# Redesigning a nanobody against PurS, step by step

The target is PurS, a subunit of bacterial phosphoribosylformylglycinamidine synthase.

Target sequence: MQKKYQAQIYVTLRPSVLDPAGVAVQSGLKNLGYDNVEQVRIGKYIEMKLTAASEEEARQQLERACDQLLANPVIENYRFDLKEMTTASKADV

Starting nanobody (VHH) sequence: EVQLVESGGGLVQPGGSLTLSCAASGFTFSSYAMAWYRQAPGKKRELVAGITASGKTNYMDSVKGRFTISRDNAKNSVYLQMNSLRAEDTAVYYCATSRWANAVDEEEDIGLWGQGTLVTVSS

Co-folded model of the target and the binder:
């Protein structure tokens, strides 16, 4: 029986990896008067929906997708939040 | 509420074996990399072994072939099997949870520490 899941995936460079985009943003913030900003790191935020028989299966599929495509595990860290989608609860807004 | 609880430390003779266990609660255990660190008296805490959320393992050079890290996501637990123990393995061993699914290599990556369990290897 297949269930539907929503995933929120966060990918960022490892701390030891230079982040030129983060450095550029920090410089821009200093030019605007934000001298109290010391480190800026830029990453990716990915939202996706997937189907799986269980949360465990969905998690394993996400881990493989991150390792194979969504992140470069040599230079990037990732984490994700996974939630089973229900139609009744979300209609209550 | 969010915690890591280590067990299995103790006194063992050189060449002996111990299994450390760490039970996690209060967070989604299966989403994060886990690690064992250790700290000997007067030394800095160092990574011993790590296991990613996907199950990939890594070890410090001096323990390769002797120690095995594993995880059981159904029991929210991580284990360290320590074989062929040596006097230099004497330390307090800490269970650690990474902030990430795939990284445990630096203490900056660690979001939660256990209280530690003492392992003493003595003849």
């Amino acid at each position: 029986m297949q269930k539907k899941y929503q995933a929120q995936i966060y990918v960022t460079l490892r701390p030891s990896v230079l982040d030129p985009a983060g450095v550029a943003v920090q410089s821009g913030l200093k030019n605007l008067g934000y001298d109290n900003v010391e480190q800026v790191r830029i990453g990716k935020y990915i939202e996706m929906k997937l189907t799986a028989a269980s949360e465990e299966e969905a998690r394993q599929q996400l881990e493989r997708a991150c390792d194979q495509l969504l992140a470069n595990p040599v230079i990037e860290n990732y984490r994700f939040d996974l939630k089973e989608m229900t139609t009744a609860s979300k209609a209550d807004v | 509420e969010v915690q890591l609880v280590e067990s299995g430390g103790g006194l063992v003779q050189p060449g002996g074996s111990l299994t450390l266990s760490c039970a996690a609660s209060g967070f989604t255990f299966s989403s994060y990399a886990m690690a064992w660190y250790r700290q000997a008296p007067g030394k800095k805490r160092e990574l011993v072994a790590g296991i990613t959320a996907s199950g990939k393992t890594n070890y410090m050079d001096s323990v390769k072939g002797r120690f095995t890290i594993s995880r059981d996501n159904a029991k929210n637990s991580v284990y360290l099997q320590m074989n062929s123990l040596r006097a230099e393995d004497t330390a307090v061993y800490y269970c650690a949870t990474s902030r990430w699914a795939n990284a445990v290599d630096e203490e900056e990556d660690i979001g939660l520490w256990g209280q530690g369990t003492l392992v003493t290897v003595s003849s």

Every structure and binding outcome here is a computational prediction, and none comes from an experiment.

## Step 1: Ala53→Tyr

The Ala53→Tyr variant (numbered sequentially along the chain) is predicted to bind more favorably than the starting design. The starting nanobody cannot be placed reliably on PurS, whereas the variant rests its new CDR2 tyrosine against the target's Glu56, Arg59 and Gln60. A broad ring plausibly reaches these long helical side chains where a methyl group cannot. This variant becomes the template, the best design so far, on which the next substitutions are made.

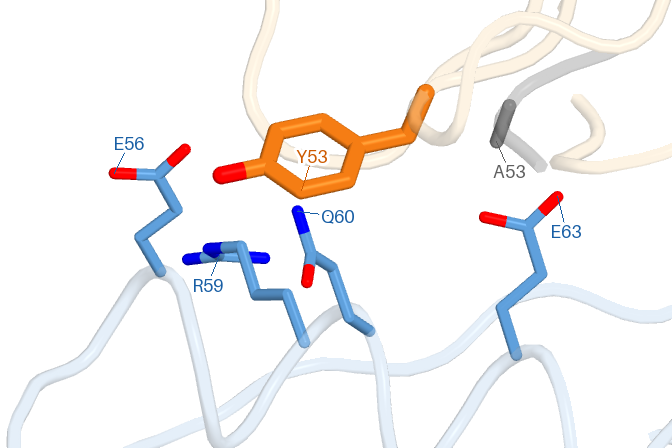
Ala53→Tyr, with the old side chain in gray, the new one in orange, and target residues Glu56, Arg59, Gln60 and Glu63 in blue. Dashes in these pictures mark polar contacts in a single prediction; some don't hold up in repeat predictions, and the text doesn't count them.

## Step 2: Ser31→Tyr, Ala101→Gln and Asp109→Glu

Introduced together, Ser31→Tyr, Ala101→Gln and Asp109→Glu are a predicted improvement for binding. In CDR1, Ser31 lies against the target's Phe80, while Tyr31 leans on its Arg59. In CDR3, Gln101 keeps alanine's backbone pairing with target Tyr78, extends its packing to Arg79 and Phe80, and hydrogen-bonds to the Phe80 backbone. Asp109 only grazes target Asn77, but the longer Glu109 hydrogen-bonds to it, rests on Pro15 and forms a salt bridge with Arg14.

Elsewhere, the binder's Glu106 also pairs with target Arg14, Tyr32 meets target Arg79, and Tyr53 trades its packing on target Arg59 and Gln60 for a hydrogen bond to Glu56. This step cannot divide the credit, and all three substitutions join the template.

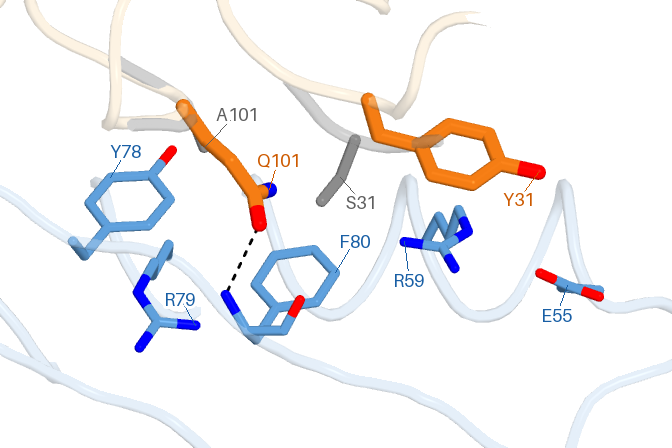
Ala101→Gln and Ser31→Tyr, with target Glu55, Arg59, Tyr78, Arg79 and Phe80.

## Step 3: Trp100→Ser

Trp100→Ser underperforms the template in predicted binding. This CDR3 tryptophan spreads across Thr12, Asn77, Tyr78 and Arg79 on the target's strands, and serine reaches only Asn77. The likely cost is the surface that the large, flat indole had covered. The template keeps Trp100.

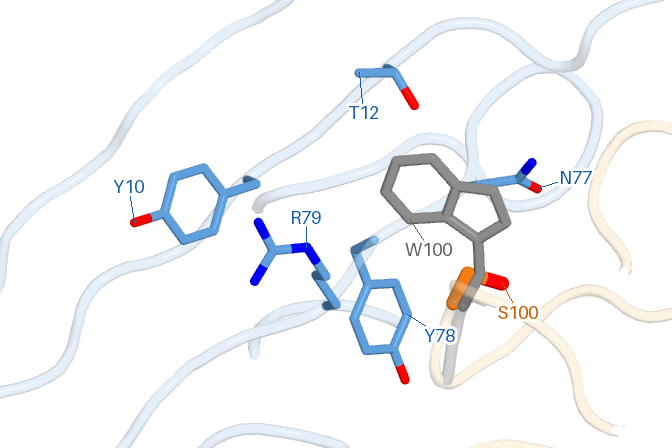
Trp100→Ser, with target Tyr10, Thr12, Asn77, Tyr78 and Arg79.

## Step 4: Asn102→Phe

Carrying Asn102→Phe, the modelled complex appears far less stable than the template. Asn102, in CDR3, hydrogen-bonds to the backbone of the target's Glu76 and Tyr78 while nestling against Asn77 and Tyr78. With phenylalanine, no dependable binding arrangement emerges. The ring cannot supply those hydrogen bonds and may also be too bulky for the site, so Asn102 stays.

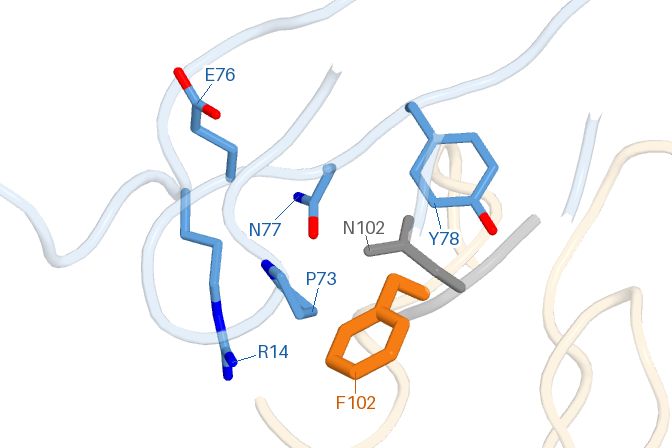
Asn102→Phe, with target Arg14, Pro73, Glu76, Asn77 and Tyr78.

## Step 5: Tyr32→Arg and Val104→Ala

The variant with Tyr32→Arg and Val104→Ala is predicted to bind more favorably than the template. The contacts do not explain why. In CDR1, Tyr32 lies against target Arg79, and its replacement puts a positive charge near that same arginine, normally a liability. Neither valine nor alanine at CDR3 position 104 touches PurS consistently, and the binder's Tyr53 loses its hydrogen bond to target Glu56. Both substitutions are carried forward, with their separate effects unknown.

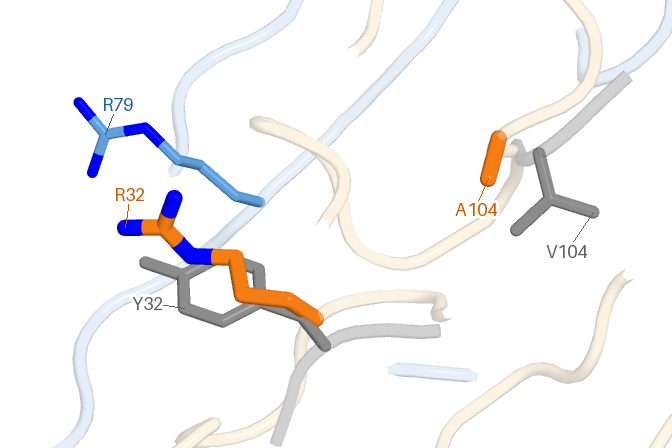
Tyr32→Arg and Val104→Ala, with target Arg79.

## Step 6: Tyr53→Trp, Ser54→Asp and Ala103→Val

Made together, Tyr53→Trp, Ser54→Asp and Ala103→Val are a large setback for predicted binding. Trp53 packs against and hydrogen-bonds to target Glu63, where the template's tyrosine has no lasting contact. Val103 sits more firmly than alanine on target Arg14 and Asn77.

However, Asp54 brings a negative charge close to target Glu63, which serine only brushes. The binder also loses the hydrogen bonds from Glu106 to target Ser16, as that glutamate turns to Arg14 and Asn77, and the salt bridge from Glu109 to target Arg14. Repulsion and disturbed CDR3 contacts may outweigh the added packing, though no single substitution can be blamed. None is kept.

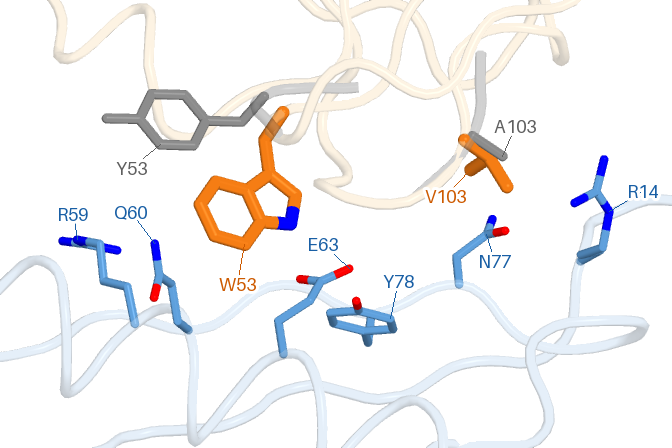
Tyr53→Trp and Ala103→Val, with target Arg14, Arg59, Gln60, Glu63, Asn77 and Tyr78.

## Step 7: Tyr31→Gln

Tyr31→Gln roughly matches the template in computed binding. Both side chains lie along target Arg59 and hydrogen-bond to it, and in the variant the binder's Tyr53 picks up packing on target Glu63 and Phe80. An aromatic ring therefore seems dispensable at position 31 if another long, polar side chain does the same job. With no clear gain, Tyr31 remains.

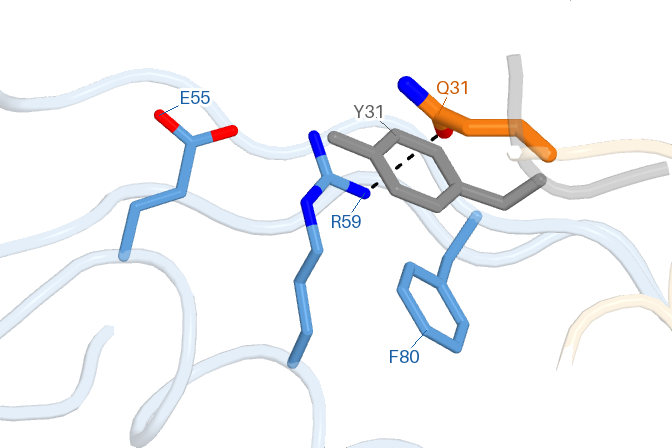
Tyr31→Gln, with target Glu55, Arg59 and Phe80.

## Step 8: Tyr31→Asn, Asn102→Leu and Glu109→Tyr

With Tyr31→Asn, Asn102→Leu and Glu109→Tyr, the predicted complex looks much less stable than the template, and the nanobody's position becomes uncertain. In the template, Tyr31 hydrogen-bonds to target Arg59, Asn102 holds the target backbone, and Glu109 pairs with target Arg14. Leucine is close to asparagine in size but lacks its amide, and tyrosine lacks glutamate's charge. Either loss could matter, as could the shorter reach at position 31. The template is unchanged.

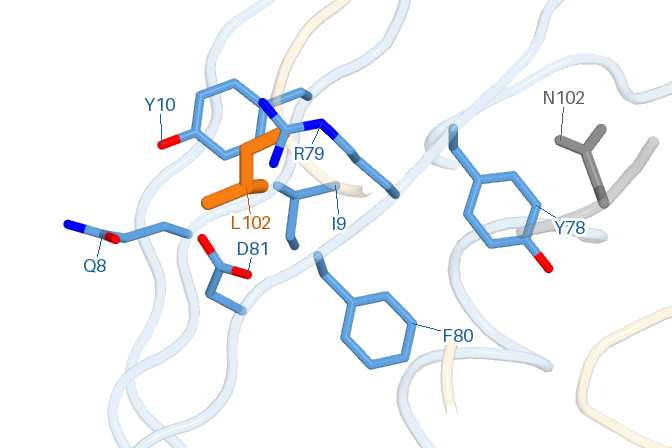
Asn102→Leu, with the variant laid onto the earlier design's pose, near target residues including Tyr10, Tyr78, Arg79 and Phe80.

## Step 9: Ser54→His and Trp100→Lys

Simulated with PurS, the variant bearing Ser54→His and Trp100→Lys is expected to bind less favorably than the template. His54 turns serine's faint contact with target Glu63 into a hydrogen bond. Lys100 hydrogen-bonds to target Thr12 and still lies on Asn77 and Tyr78, but gives up tryptophan's packing on Thr12 and Arg79. The binder's Glu109 also loses its salt bridge to target Arg14, against which Glu106 now rests. The new hydrogen bonds apparently do not repay these losses, and neither substitution is retained.

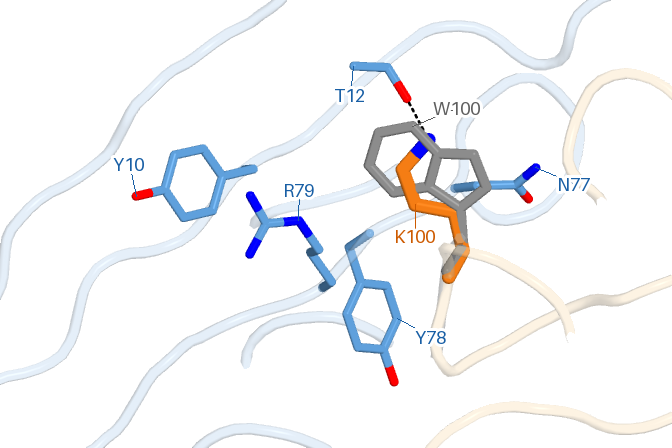
Trp100→Lys, with target Tyr10, Thr12, Asn77, Tyr78 and Arg79.

## Step 10: Glu108→Trp

Introduced alone, Glu108→Trp is predicted to be a major setback for binding. The CDR3 glutamate rests against Pro15 in a target loop, and the tryptophan variant has no well-defined position on PurS. Aromatic rings often stack well on proline, but nothing of the kind is evident here. Excess bulk or the lost negative charge could be responsible, and the modest original contact does not settle which. Glu108 stays.

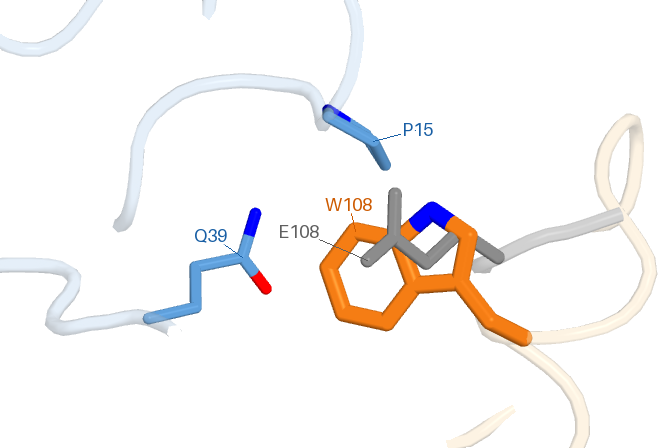
Glu108→Trp, with target Pro15 and Gln39.

## Step 11: Asn102→Ile and Glu108→Asp

The pair Asn102→Ile and Glu108→Asp falls far short of the template in predicted binding, and yields no trustworthy model of the complex. Isoleucine's branched hydrocarbon cannot reproduce asparagine's hydrogen bonds to the backbone of target Glu76 and Tyr78. Aspartate preserves the charge at position 108 but has less reach toward target Pro15. Step 4 makes position 102 the natural suspect, although the effects cannot be separated here. Both substitutions are dropped.

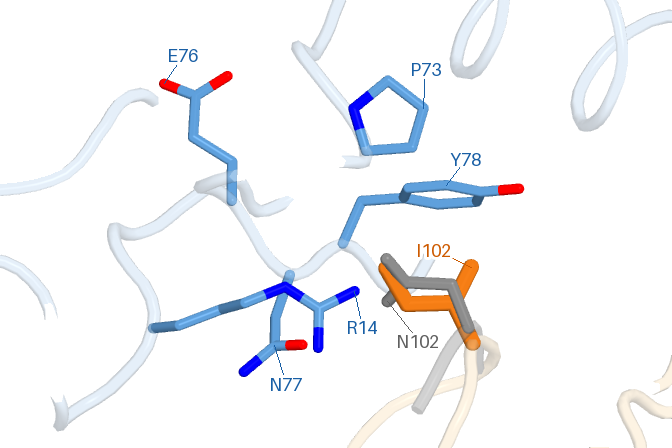
Asn102→Ile, with target Arg14, Pro73, Glu76, Asn77 and Tyr78.

## Step 12: Asn102→Gln

Carrying Asn102→Gln, the computed complex appears far less stable than the template. Glutamine still touches target Tyr78, but the hydrogen bonds to the backbone of Glu76 and Tyr78 are gone, even though it offers the same amide just one methylene farther out. Backbone groups in a strand have little freedom to follow a displaced partner, so this site probably demands both the amide and asparagine's exact length. The template keeps Asn102.

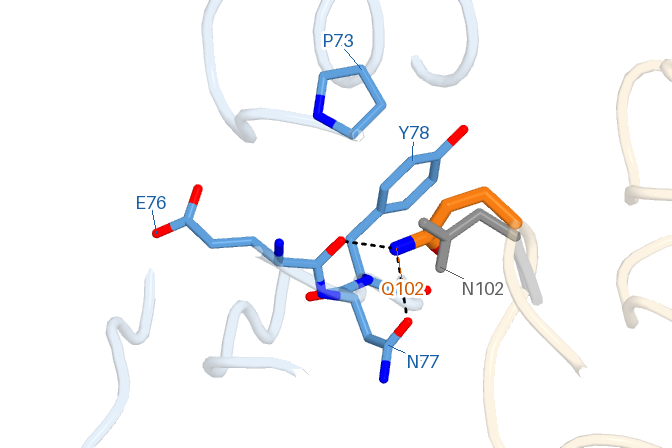
Asn102→Gln, with target Pro73, Glu76, Asn77 and Tyr78.

## Step 13: Gln101→Ala

The Gln101→Ala variant is predicted to bind less favorably than the template. Alanine preserves the main-chain hydrogen bond and packing with target Tyr78, but loses the contacts with Arg79 and Phe80. The binder's Tyr31 gains contacts with target Glu55 and Phe80, Glu106 switches from target Ser16 to Asn77, and Glu109 loses its salt bridge to target Arg14. This reversal isolates one substitution from step 2 and suggests that glutamine's reach along the strand is useful. Gln101 stays.

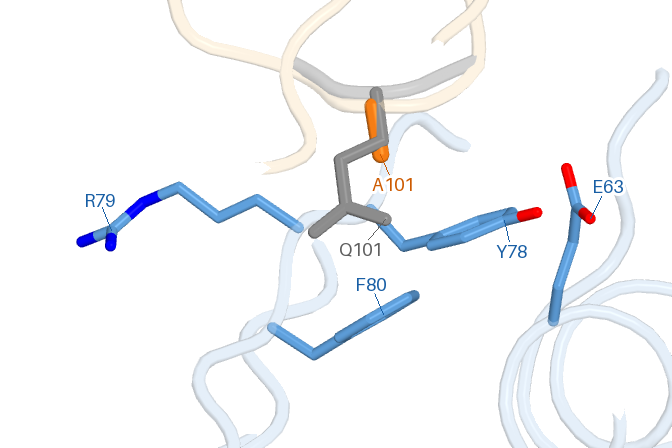
Gln101→Ala, with target Glu63, Tyr78, Arg79 and Phe80.

## Step 14: Asn102→Trp and Glu109→His

Placed in this binder, Asn102→Trp and Glu109→His are a severe setback for modelled binding, leaving no reliable docking arrangement. Tryptophan is probably too large for the spot where asparagine meets the backbone of target Glu76 and Tyr78. Histidine, mostly uncharged at neutral pH, is a poor stand-in for the glutamate paired with target Arg14. Either change could account for the result, and neither goes forward.

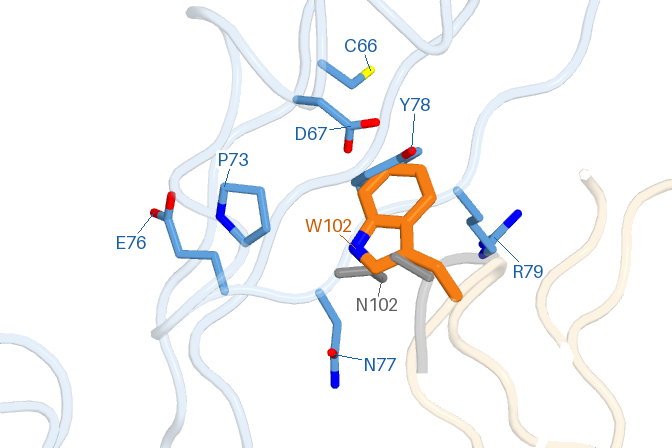
Asn102→Trp, with the variant laid onto the earlier design's pose, near target residues including Pro73, Glu76, Asn77 and Tyr78.

## Step 15: Asp105→Gln

Asp105→Gln outperforms the template in predicted binding. This CDR3 aspartate forms a salt bridge with target Arg14, whereas glutamine simply lies against the arginine. The binder's Glu106 loses its own salt bridge to Arg14, but the backbone of Ala103 gains a hydrogen bond to it, and Glu109 keeps its bridge while adding packing on target Asn77. One reading is that the loop held more acidic groups than one arginine could usefully serve, and that neutralizing one lets it settle better. Gln105 enters the template.

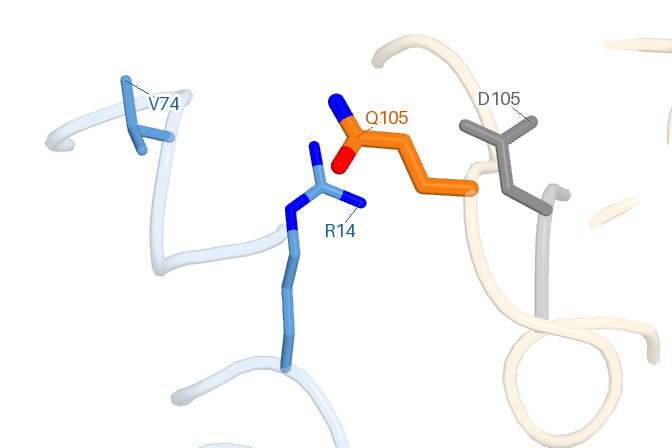
Asp105→Gln, with target Arg14 and Val74.

## Step 16: Glu109→Asp

With Glu109→Asp, the modelled complex appears much less stable than the template. Aspartate still touches target Pro15 and hydrogen-bonds to Asn77, but the salt bridge to Arg14 disappears. The binder's Ala103 and Gln105 also lose their hold on that arginine, and its Lys56 parts from target Asp67, while Glu106 gains packing on target Pro15. Since the charge is unchanged, the likely problem is reach. Glu109 is kept.

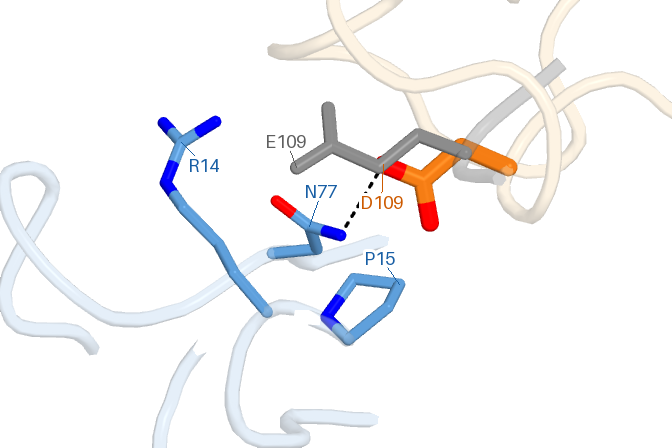
Glu109→Asp, with target Arg14, Pro15 and Asn77.

## Step 17: Ser54→Asn

In complex with PurS, the Ser54→Asn variant is computed to bind less favorably than the template. Ser54 hydrogen-bonds to target Glu63 in the current template, whereas asparagine merely skims target Asp67. The binder also loses the salt bridge from Lys56 to target Asp67 and the backbone bond from Ala103 to target Arg14. New contacts, including those of Tyr53 with target Glu63 and Tyr78, apparently do not compensate. A small side chain may seat CDR2 better against the helix, and Ser54 stays.

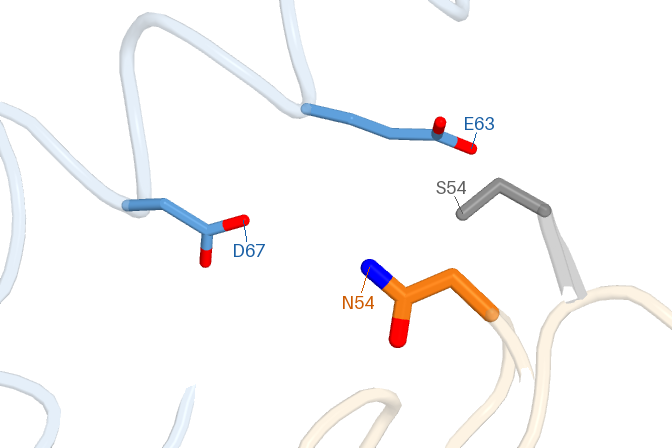
Ser54→Asn, with target Glu63 and Asp67.

## Step 18: Arg32→Gln

Introduced into this binder, Arg32→Gln is predicted to be about neutral for binding. Neither residue makes a persistent contact with PurS, which fits the lack of effect and suggests that the positive charge acquired in step 5 is not needed. The template retains Arg32.

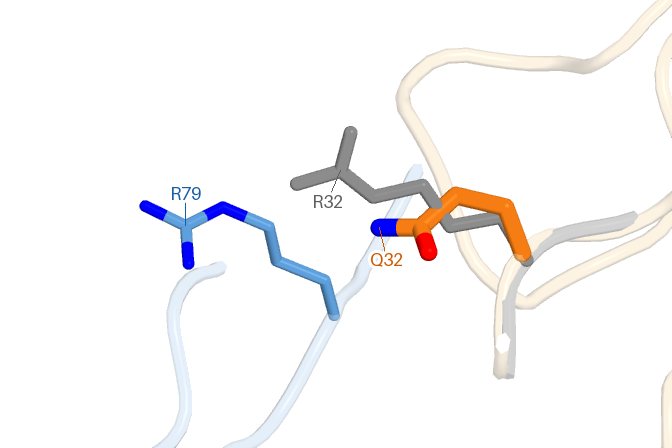
Arg32→Gln, with target Arg79.

## Step 19: Tyr53→Trp, Trp100→Leu and Glu106→Thr

The set Tyr53→Trp, Trp100→Leu and Glu106→Thr trails the template by a wide margin in computed binding, with no convincing placement on PurS. In the template, Tyr53 leans on target Arg59, Trp100 covers the target's strands, and Glu106 hydrogen-bonds to the side chain and backbone of target Ser16. Leucine offers less surface, threonine less reach and the new tryptophan more bulk, so several parts of the interface may suffer at once. None is adopted.

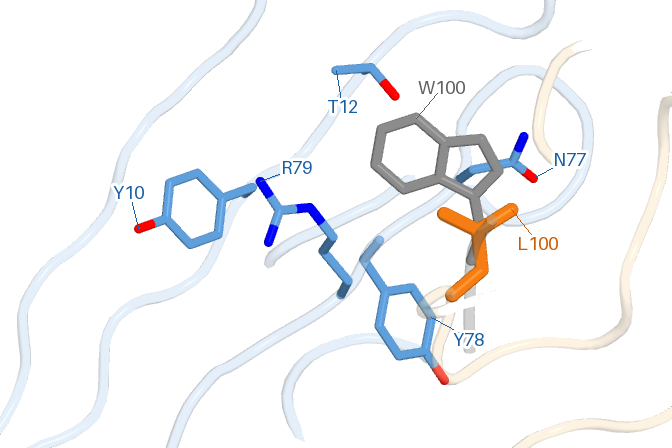
Trp100→Leu, with target Tyr10, Thr12, Asn77, Tyr78 and Arg79.

## The final design

The best design overall is the template from step 15, which carries Ser31→Tyr, Tyr32→Arg, Ala53→Tyr, Ala101→Gln, Val104→Ala, Asp105→Gln and Asp109→Glu. It is predicted to bind far better than the starting nanobody, and its interface is modelled with confidence.

Final sequence: EVQLVESGGGLVQPGGSLTLSCAASGFTFSYRAMAWYRQAPGKKRELVAGITYSGKTNYMDSVKGRFTISRDNAKNSVYLQMNSLRAEDTAVYYCATSRWQNAAQEEEEIGLWGQGTLVTVSS

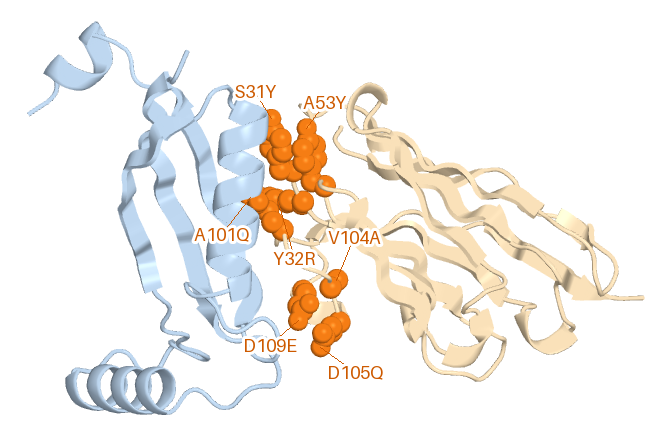
The whole final complex, with PurS in pale blue, the nanobody in pale orange, and side chains that differ from the start as orange spheres.

## What PurS wants from a binder

The predictions favor an interface carried mainly by CDR3, beginning along the target strand from Glu76 to Phe80. There they prefer a broad aromatic side chain at binder position 100, a glutamine at 101 that reaches target Phe80, and above all an asparagine at 102 that bonds to the target backbone. Every variant that replaces Asn102 is predicted to bind far worse, even the one with glutamine.

At the target loop from Arg14 to Ser16, the placement of charge seems to matter more than the amount. The models favor a full-length glutamate at binder position 109 to pair with target Arg14, supported by a neutral Gln105 and the backbone of Ala103. The binder's Glu106 holds target Ser16, though it is never varied alone, and its Glu108 rests on target Pro15.

Along the target helix, the favored design sets Tyr31 and Tyr53 against target Arg59, a small Ser54 beside target Glu63, and Lys56 opposite target Asp67. CDR1 looks the most forgiving, since glutamine serves about equally well at position 31 or 32.

The predictions argue against shrinking the binder's Trp100 or Gln101, altering Asn102, shortening Glu109, enlarging Ser54 or putting tryptophan at position 108. They also advise care with conservative substitutions, because at positions 102 and 109 a single methylene is enough to cause a large loss in expected binding.